# Mutating a minibinder against a cyanobacterial 2TM effector domain protein

The starting design was a 65-residue minibinder with four helices, modelled against a largely helical surface of the SMODS and SLOG-associating 2TM effector domain-containing protein from Cyanophyceae. All structures and binding effects described here were computed, not measured.

Target sequence: MPERNELREAQEALQKELGLCADRFTHECKLNQRWDLGLTAAAIVFTLLTAVTGTLEDGSLLPGKYQKILTGVFGAISVAIQSAVTKFPVQERARSYRRLRNEMYILQQDLQGLDEAKAGEDLKTIRSQYTKMLRDEVEMP

Starting design: LKKILKKLYDYFQGDPEDADYTKEMEELNKDDPNSEPVRVLRRMGSNGLREPVKIILKILIKIFD

Binder helix 2 ran along the target from K16 to H27. Helix 3 rested on target Y130 and L134 and set M44 among target R24, F25, E28, Y97 and E137. Binder F12 in helix 1 and L49, R50 and V53 in helix 4 gathered around target W35. Salt bridges joined binder D18, R43 and R50 to target R24, E137 and E28, respectively.

Each step applied a pair of binder mutations to the parent, meaning the best design up to that point.

## 1. M25→L and L41→V

The complex with the binder bearing M25→L and L41→V was predicted to be far looser than with the parent. Binder M25 had lain against target E17 and L20, and binder L41 against target R24. The variant could not be placed reliably. Both replacements kept a hydrophobic side chain but shortened its reach, which may have left gaps. The parent was kept.

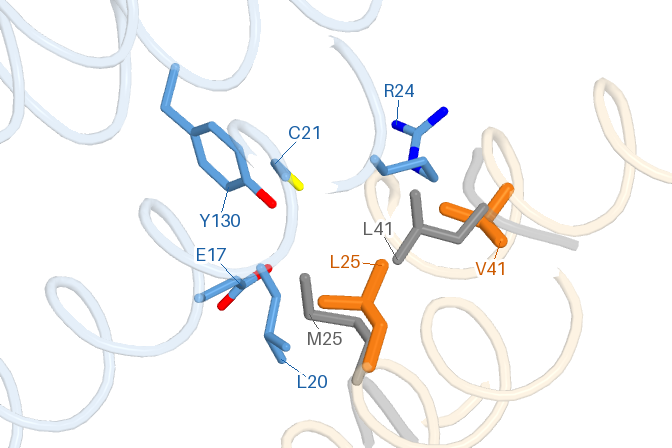
M25→L and L41→V, with old side chains in gray, new ones in orange, and target E17, L20, C21, R24 and Y130 in blue. Here and below, any dashes link polar atoms that lie close in one sampled model; the description keeps to bonds found in a majority of the models.

## 2. Y11→H and R43→K

The predicted affinity conferred by Y11→H and R43→K trailed that of the parent. Binder Y11 had leaned on target R34 and hydrogen-bonded to its backbone, while binder R43 paired with target E137 and touched V138. No dependable binding mode emerged, and the pair was dropped. Histidine is shorter than tyrosine and lysine lacks arginine's broad charged group, so either may have fitted less well.

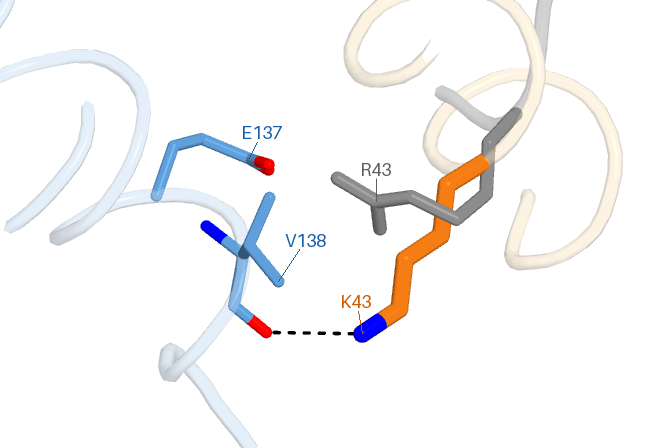
R43→K beside target E137 and V138.

## 3. Y11→E and M25→Y

Binding was modelled for Y11→E and M25→Y, which hurt it severely. Glutamate removed the ring that had rested on target R34, and tyrosine put a rigid ring where flexible methionine had met target E17 and L20. Either could have been costly, but the variant's placement was too uncertain to tell. Neither was kept.

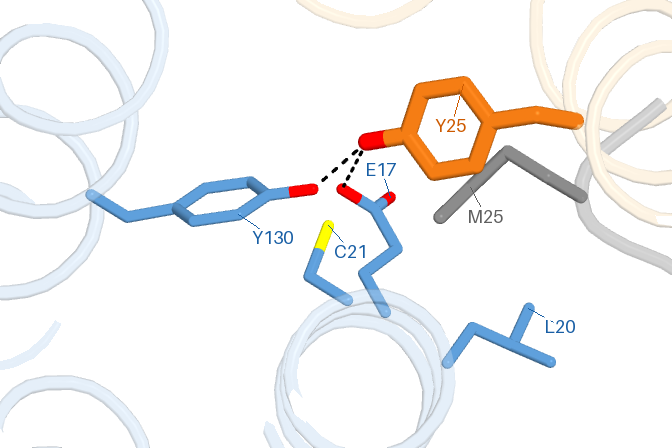
M25→Y with target E17, L20, C21 and Y130.

## 4. E24→I and R50→Q

Carrying E24→I and R50→Q, the design was predicted to be a much weaker binder than the parent. Binder E24 had touched target L20. Binder R50 had formed a salt bridge with target E28 and lain across L31 and W35. The variant had no trustworthy pose and was discarded. Neutral glutamine cannot form that bridge, a loss that may have outweighed any relief from repulsion by nearby target R24.

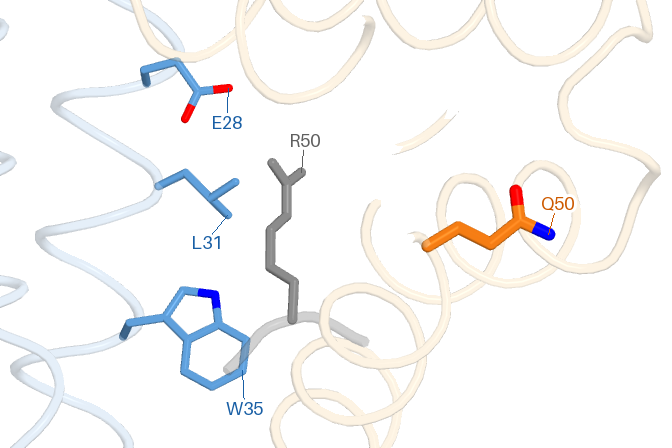
R50→Q laid onto the parent's pose, with target E28, L31 and W35.

## 5. E24→N and L41→F

With E24→N and L41→F, the modelled complex was about as tight as with the parent. Binder N24 still touched target L20. Where binder L41 had met only target R24, phenylalanine also reached L20 and C21, and its backbone hydrogen-bonded to R24. However, binder N29 lost its hydrogen bond to target E17, and binder E36 left target L134. Gains and losses may have cancelled, and the parent stayed.

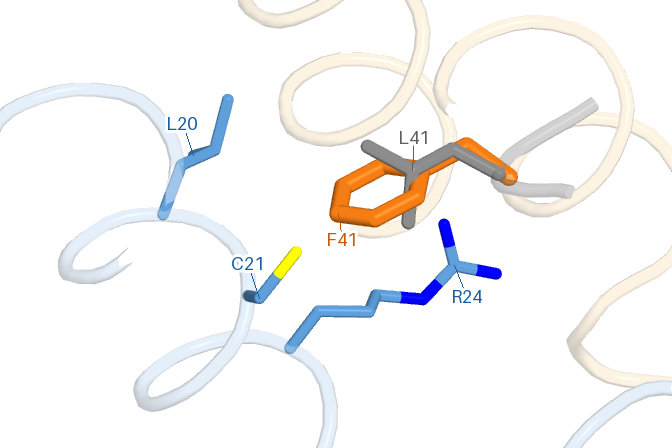
L41→F with target L20, C21 and R24.

## 6. F12→I and V40→F

The computed affinity with F12→I and V40→F fell far below the parent's. Binder F12 had covered target W35 and G38, and binder V40 had sat against target L134. The variant found no convincing position and was set aside. Glycine leaves room on a helix surface that a flat ring may fill better than branched isoleucine, and phenylalanine may also have been too bulky at binder position 40.

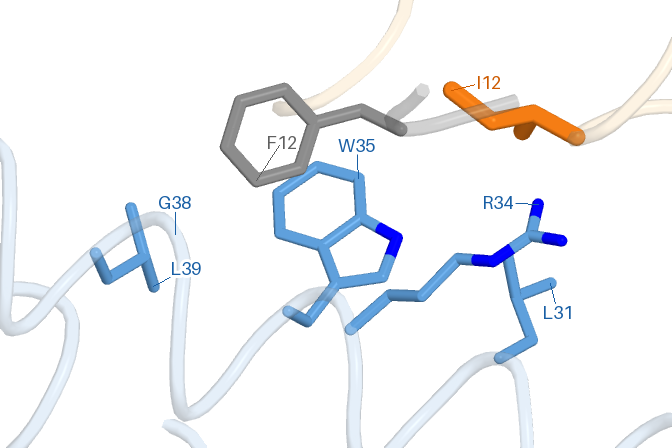
F12→I laid onto the parent's pose, with target L31, R34, W35, G38 and L39.

## 7. E36→M and M44→R

Binding was computed for E36→M and M44→R, which weakened it. Binder M36 kept contact with target L134 and added R135. Binder R44 made a salt bridge with target E28, but gave up methionine's packing against F25, Y97 and E137 and brought a positive charge close to target R24. This partly aromatic pocket seemed to suit an uncharged side chain better. The pair was not kept.

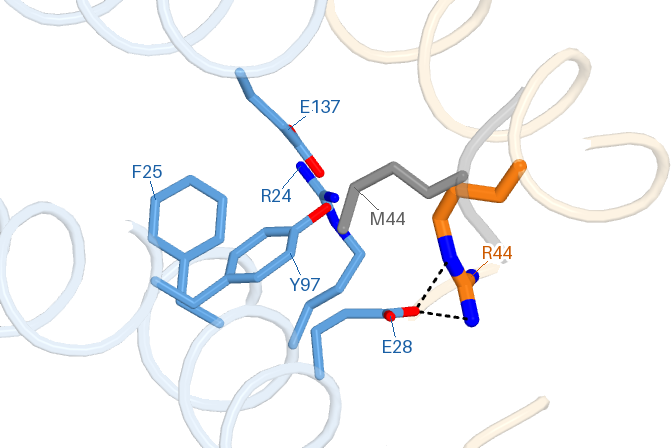
M44→R among target R24, F25, E28, Y97 and E137.

## 8. E26→L and N34→D

With E26→L and N34→D, the design was expected to bind far more weakly than the parent. Neither binder E26, in helix 2, nor N34, in the following loop, had made a lasting target contact, and the variant could not be positioned with confidence. The contacts did not explain the result. The parent was retained.

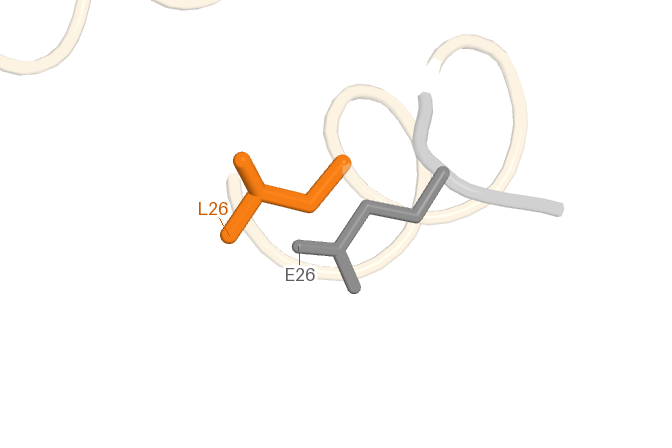
E26→L, with no target residue close enough to draw.

## 9. Q13→L and L41→F

The complex formed with Q13→L and L41→F was predicted to be tighter than with the parent. Binder F41 again extended the packing from target R24 to L20 and C21, with a backbone hydrogen bond to R24. Binder position 13 stayed marginal, grazing target W35 instead of L31. Nearby, binder Y11 gained contact with target G38 and binder F12 with target L39, although the salt bridge from binder R50 to target E28 was among the losses.

L41→F had brought no net gain in step 5, so its partner mattered: leucine may have helped seat helix 1, or E24→N may have masked a benefit. The variant became the parent.

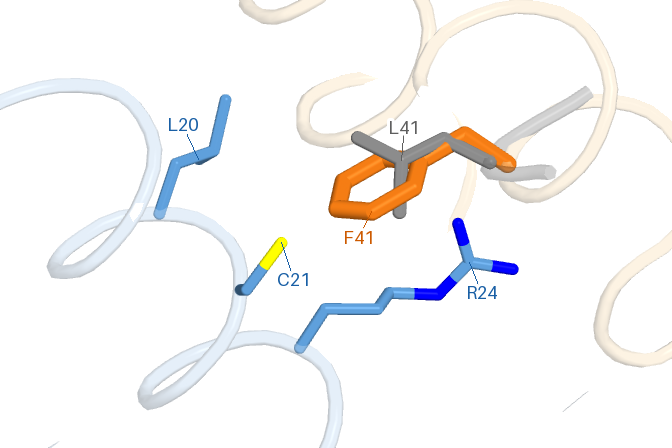
L41→F beside target L20, C21 and R24.

## 10. L1→M and D20→K

The predicted affinity conferred by L1→M and D20→K exceeded the parent's. Neither position touched the target consistently, before or after. Elsewhere, binder R50 regained its bridge to target E28 and binder E17 settled against target H27, while binder Y11 lost its hydrogen bond to the backbone of target R34. These mixed, indirect shifts offered no clear explanation. Both mutations were carried forward.

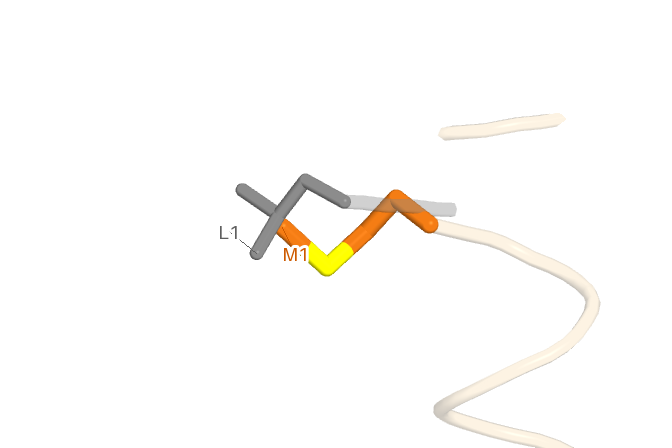
L1→M, with the old binder laid onto the new pose and no target residue close enough to draw.

## 11. G45→D and S46→H

Binding was modelled for G45→D and S46→H, which helped it. Binder G45 had only brushed target R24, whereas aspartate formed a salt bridge with it. Binder position 46 made no persistent contact in either form. Binder D18 gave up its own bridge to target R24, and binder Y11 recovered its hydrogen bond to the backbone of target R34.

Position 45 may have been a better place to pair with that arginine, since binder D18 sat near the like charge of target E28, but the aspartate was never tested alone. This design became the parent.

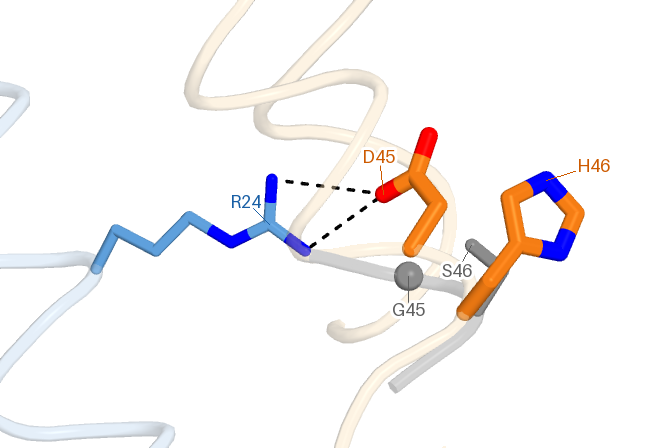
G45→D and S46→H with target R24.

## 12. F12→R and E24→D

Carrying F12→R and E24→D, the design was predicted to be a far weaker binder than the parent. Binder F12 had packed against target W35 and G38 and hydrogen-bonded to W35 through its backbone, but arginine hardly reached W35. Binder Y11 also lost contacts, while binder D24 still met target L20. As in step 6, losing the ring was a plausible cause. The pair was rejected.

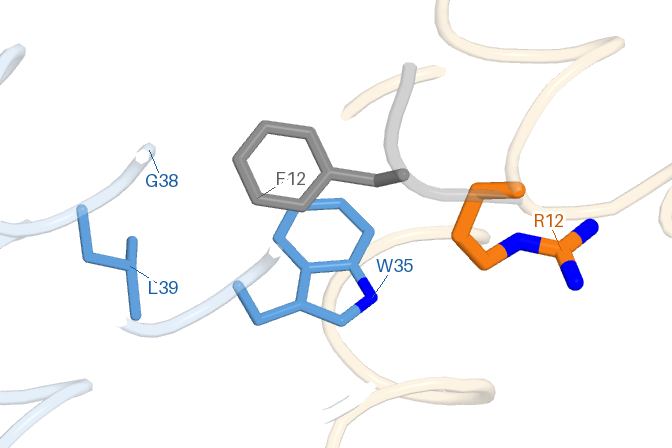
F12→R with target W35, G38 and L39.

## 13. E36→Q and F41→L

With E36→Q and F41→L, the computed complex was looser than with the parent. Binder Q36 stayed on target L134 and added packing and a hydrogen bond to the backbone of target T131. Leucine at binder position 41 still touched target R24, but lost L20, C21 and the hydrogen bond to R24. The new polar contact apparently did not make up for the ring, and the parent stayed.

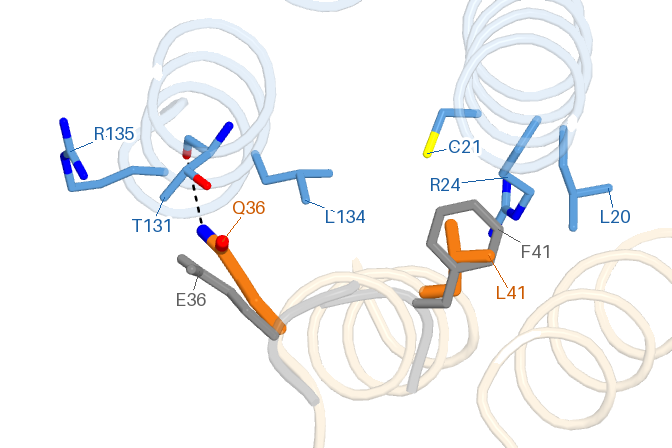
E36→Q and F41→L with target L20, C21, R24, T131, L134 and R135.

## 14. E17→R and F41→L

The affinity expected from E17→R and F41→L lagged far behind the parent's. Binder L41 again fell short of target L20 and C21. Binder position 17 only skimmed target H27 with either side chain, so its contacts did not explain why the drop was larger than in step 13. Together, the two reversions suggested that the ring mattered in this parent. Neither mutation was kept.

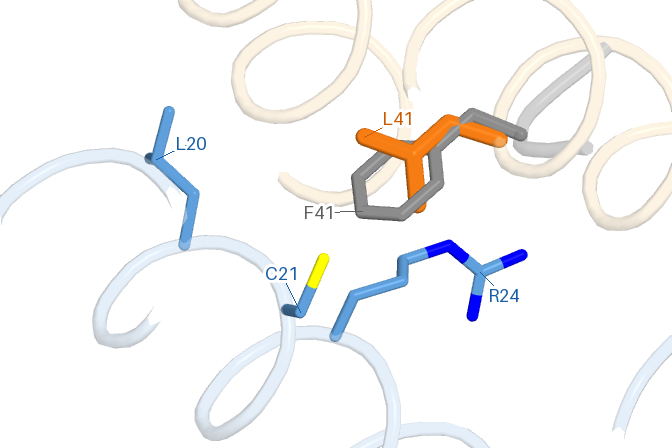
F41→L with target L20, C21 and R24.

## 15. P16→K and N47→P

Binding was computed for P16→K and N47→P, which hurt it. Binder position 16 had no stable target contact either way. Binder N47 had lightly touched target W35, R93, Y97 and E137, and proline grazed only R93. Removing one proline and adding another may have altered the backbone's preferred shape, consistent with binder D15 leaving target H27. The parent was unchanged.

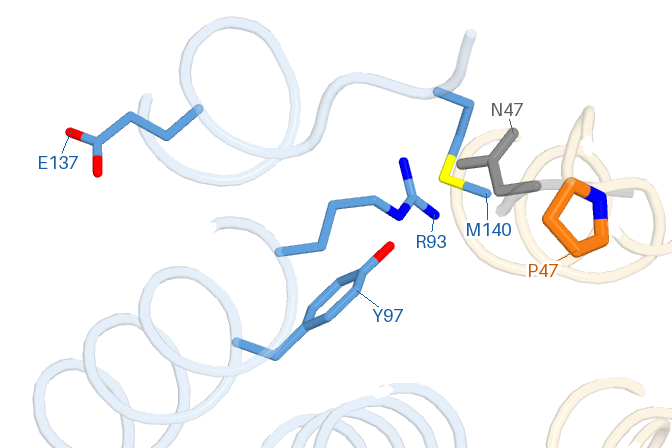
N47→P with target R93, Y97, E137 and M140.

## 16. L49→T and P52→I

Bearing L49→T and P52→I, the design was expected to bind much more weakly than the parent. Binder L49 had nestled among target W35, L39, F88 and V90, whereas the smaller, more polar threonine reached only F88. Binder P52 had also rested on target F88, a contact that isoleucine did not hold. Uncovering this hydrophobic patch probably caused the loss, and the pair was dropped.

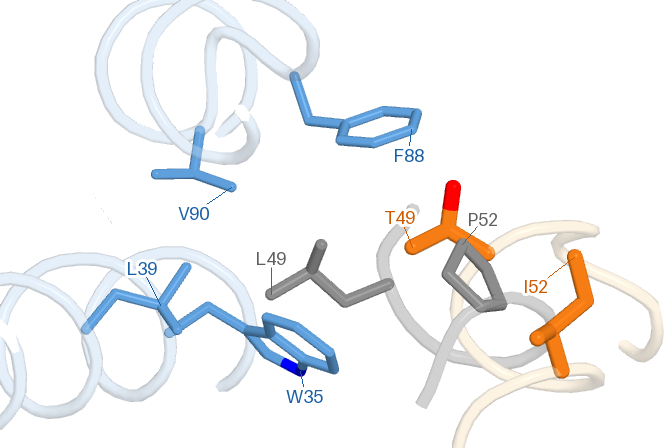
L49→T and P52→I with target W35, L39, F88 and V90.

## 17. R43→W and R50→Y

The complex with R43→W and R50→Y was predicted to be far looser than with the parent. Binder R43 had lain against target V138, and binder R50 had paired with target E28 while leaning on W35. No reliable pose was found. Bulky, neutral rings may have fitted poorly near acidic target residues, and, as in step 4, the bridge to E28 could no longer form from position 50. The parent was kept.

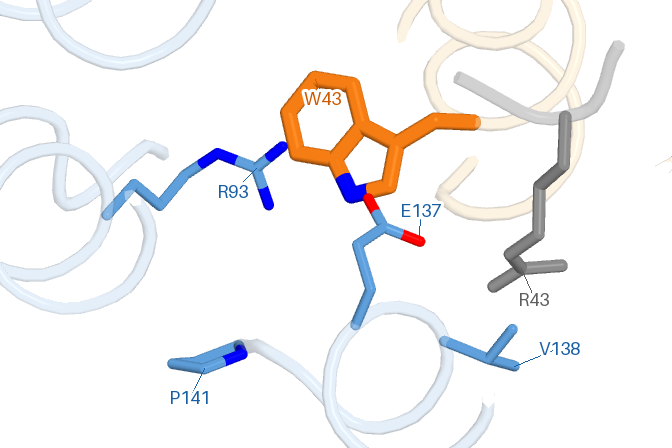
R43→W laid onto the parent's pose, with target R93, E137, V138 and P141.

## The final design

The best design came from step 11 and carried L1→M, Q13→L, D20→K, L41→F, G45→D and S46→H. It was predicted to bind far better than the starting design, with a confidently modelled interface.

Final sequence: MKKILKKLYDYFLGDPEDAKYTKEMEELNKDDPNSEPVRVFRRMDHNGLREPVKIILKILIKIFD

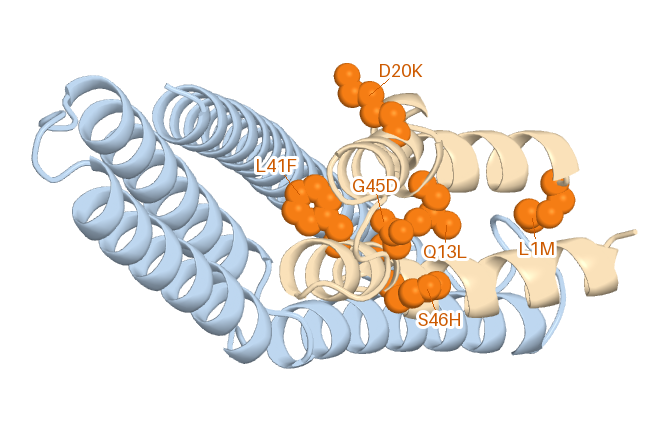
The whole final complex, with the target in pale blue, the binder in pale orange and side chains that differ from the start as orange spheres.

## What the predictions favored

Because mutations came in pairs, preferences at single positions remained inferences. Around target R24, the predictions favored a binder with phenylalanine at 41 to reach target L20 and C21, flexible, uncharged methionine at 44 against target F25 and Y97, and aspartate at 45 to pair with the arginine. Binder M25, P37 and V40 extended the packing toward target E17, Y130 and L134.

Around target W35, they favored aromatic binder residues at 11 and 12, leucine at 49 and proline at 52 on the hydrophobic patch by target F88, and arginine at 50 opposite target E28.

The predictions went against variants that shortened these hydrophobic side chains, put a charge at binder position 11, 12 or 44, introduced a ring at 25 or 40, or replaced the arginine at 43 or 50. Mutations away from the interface moved predicted binding in both directions, so those positions could not be assumed free to change.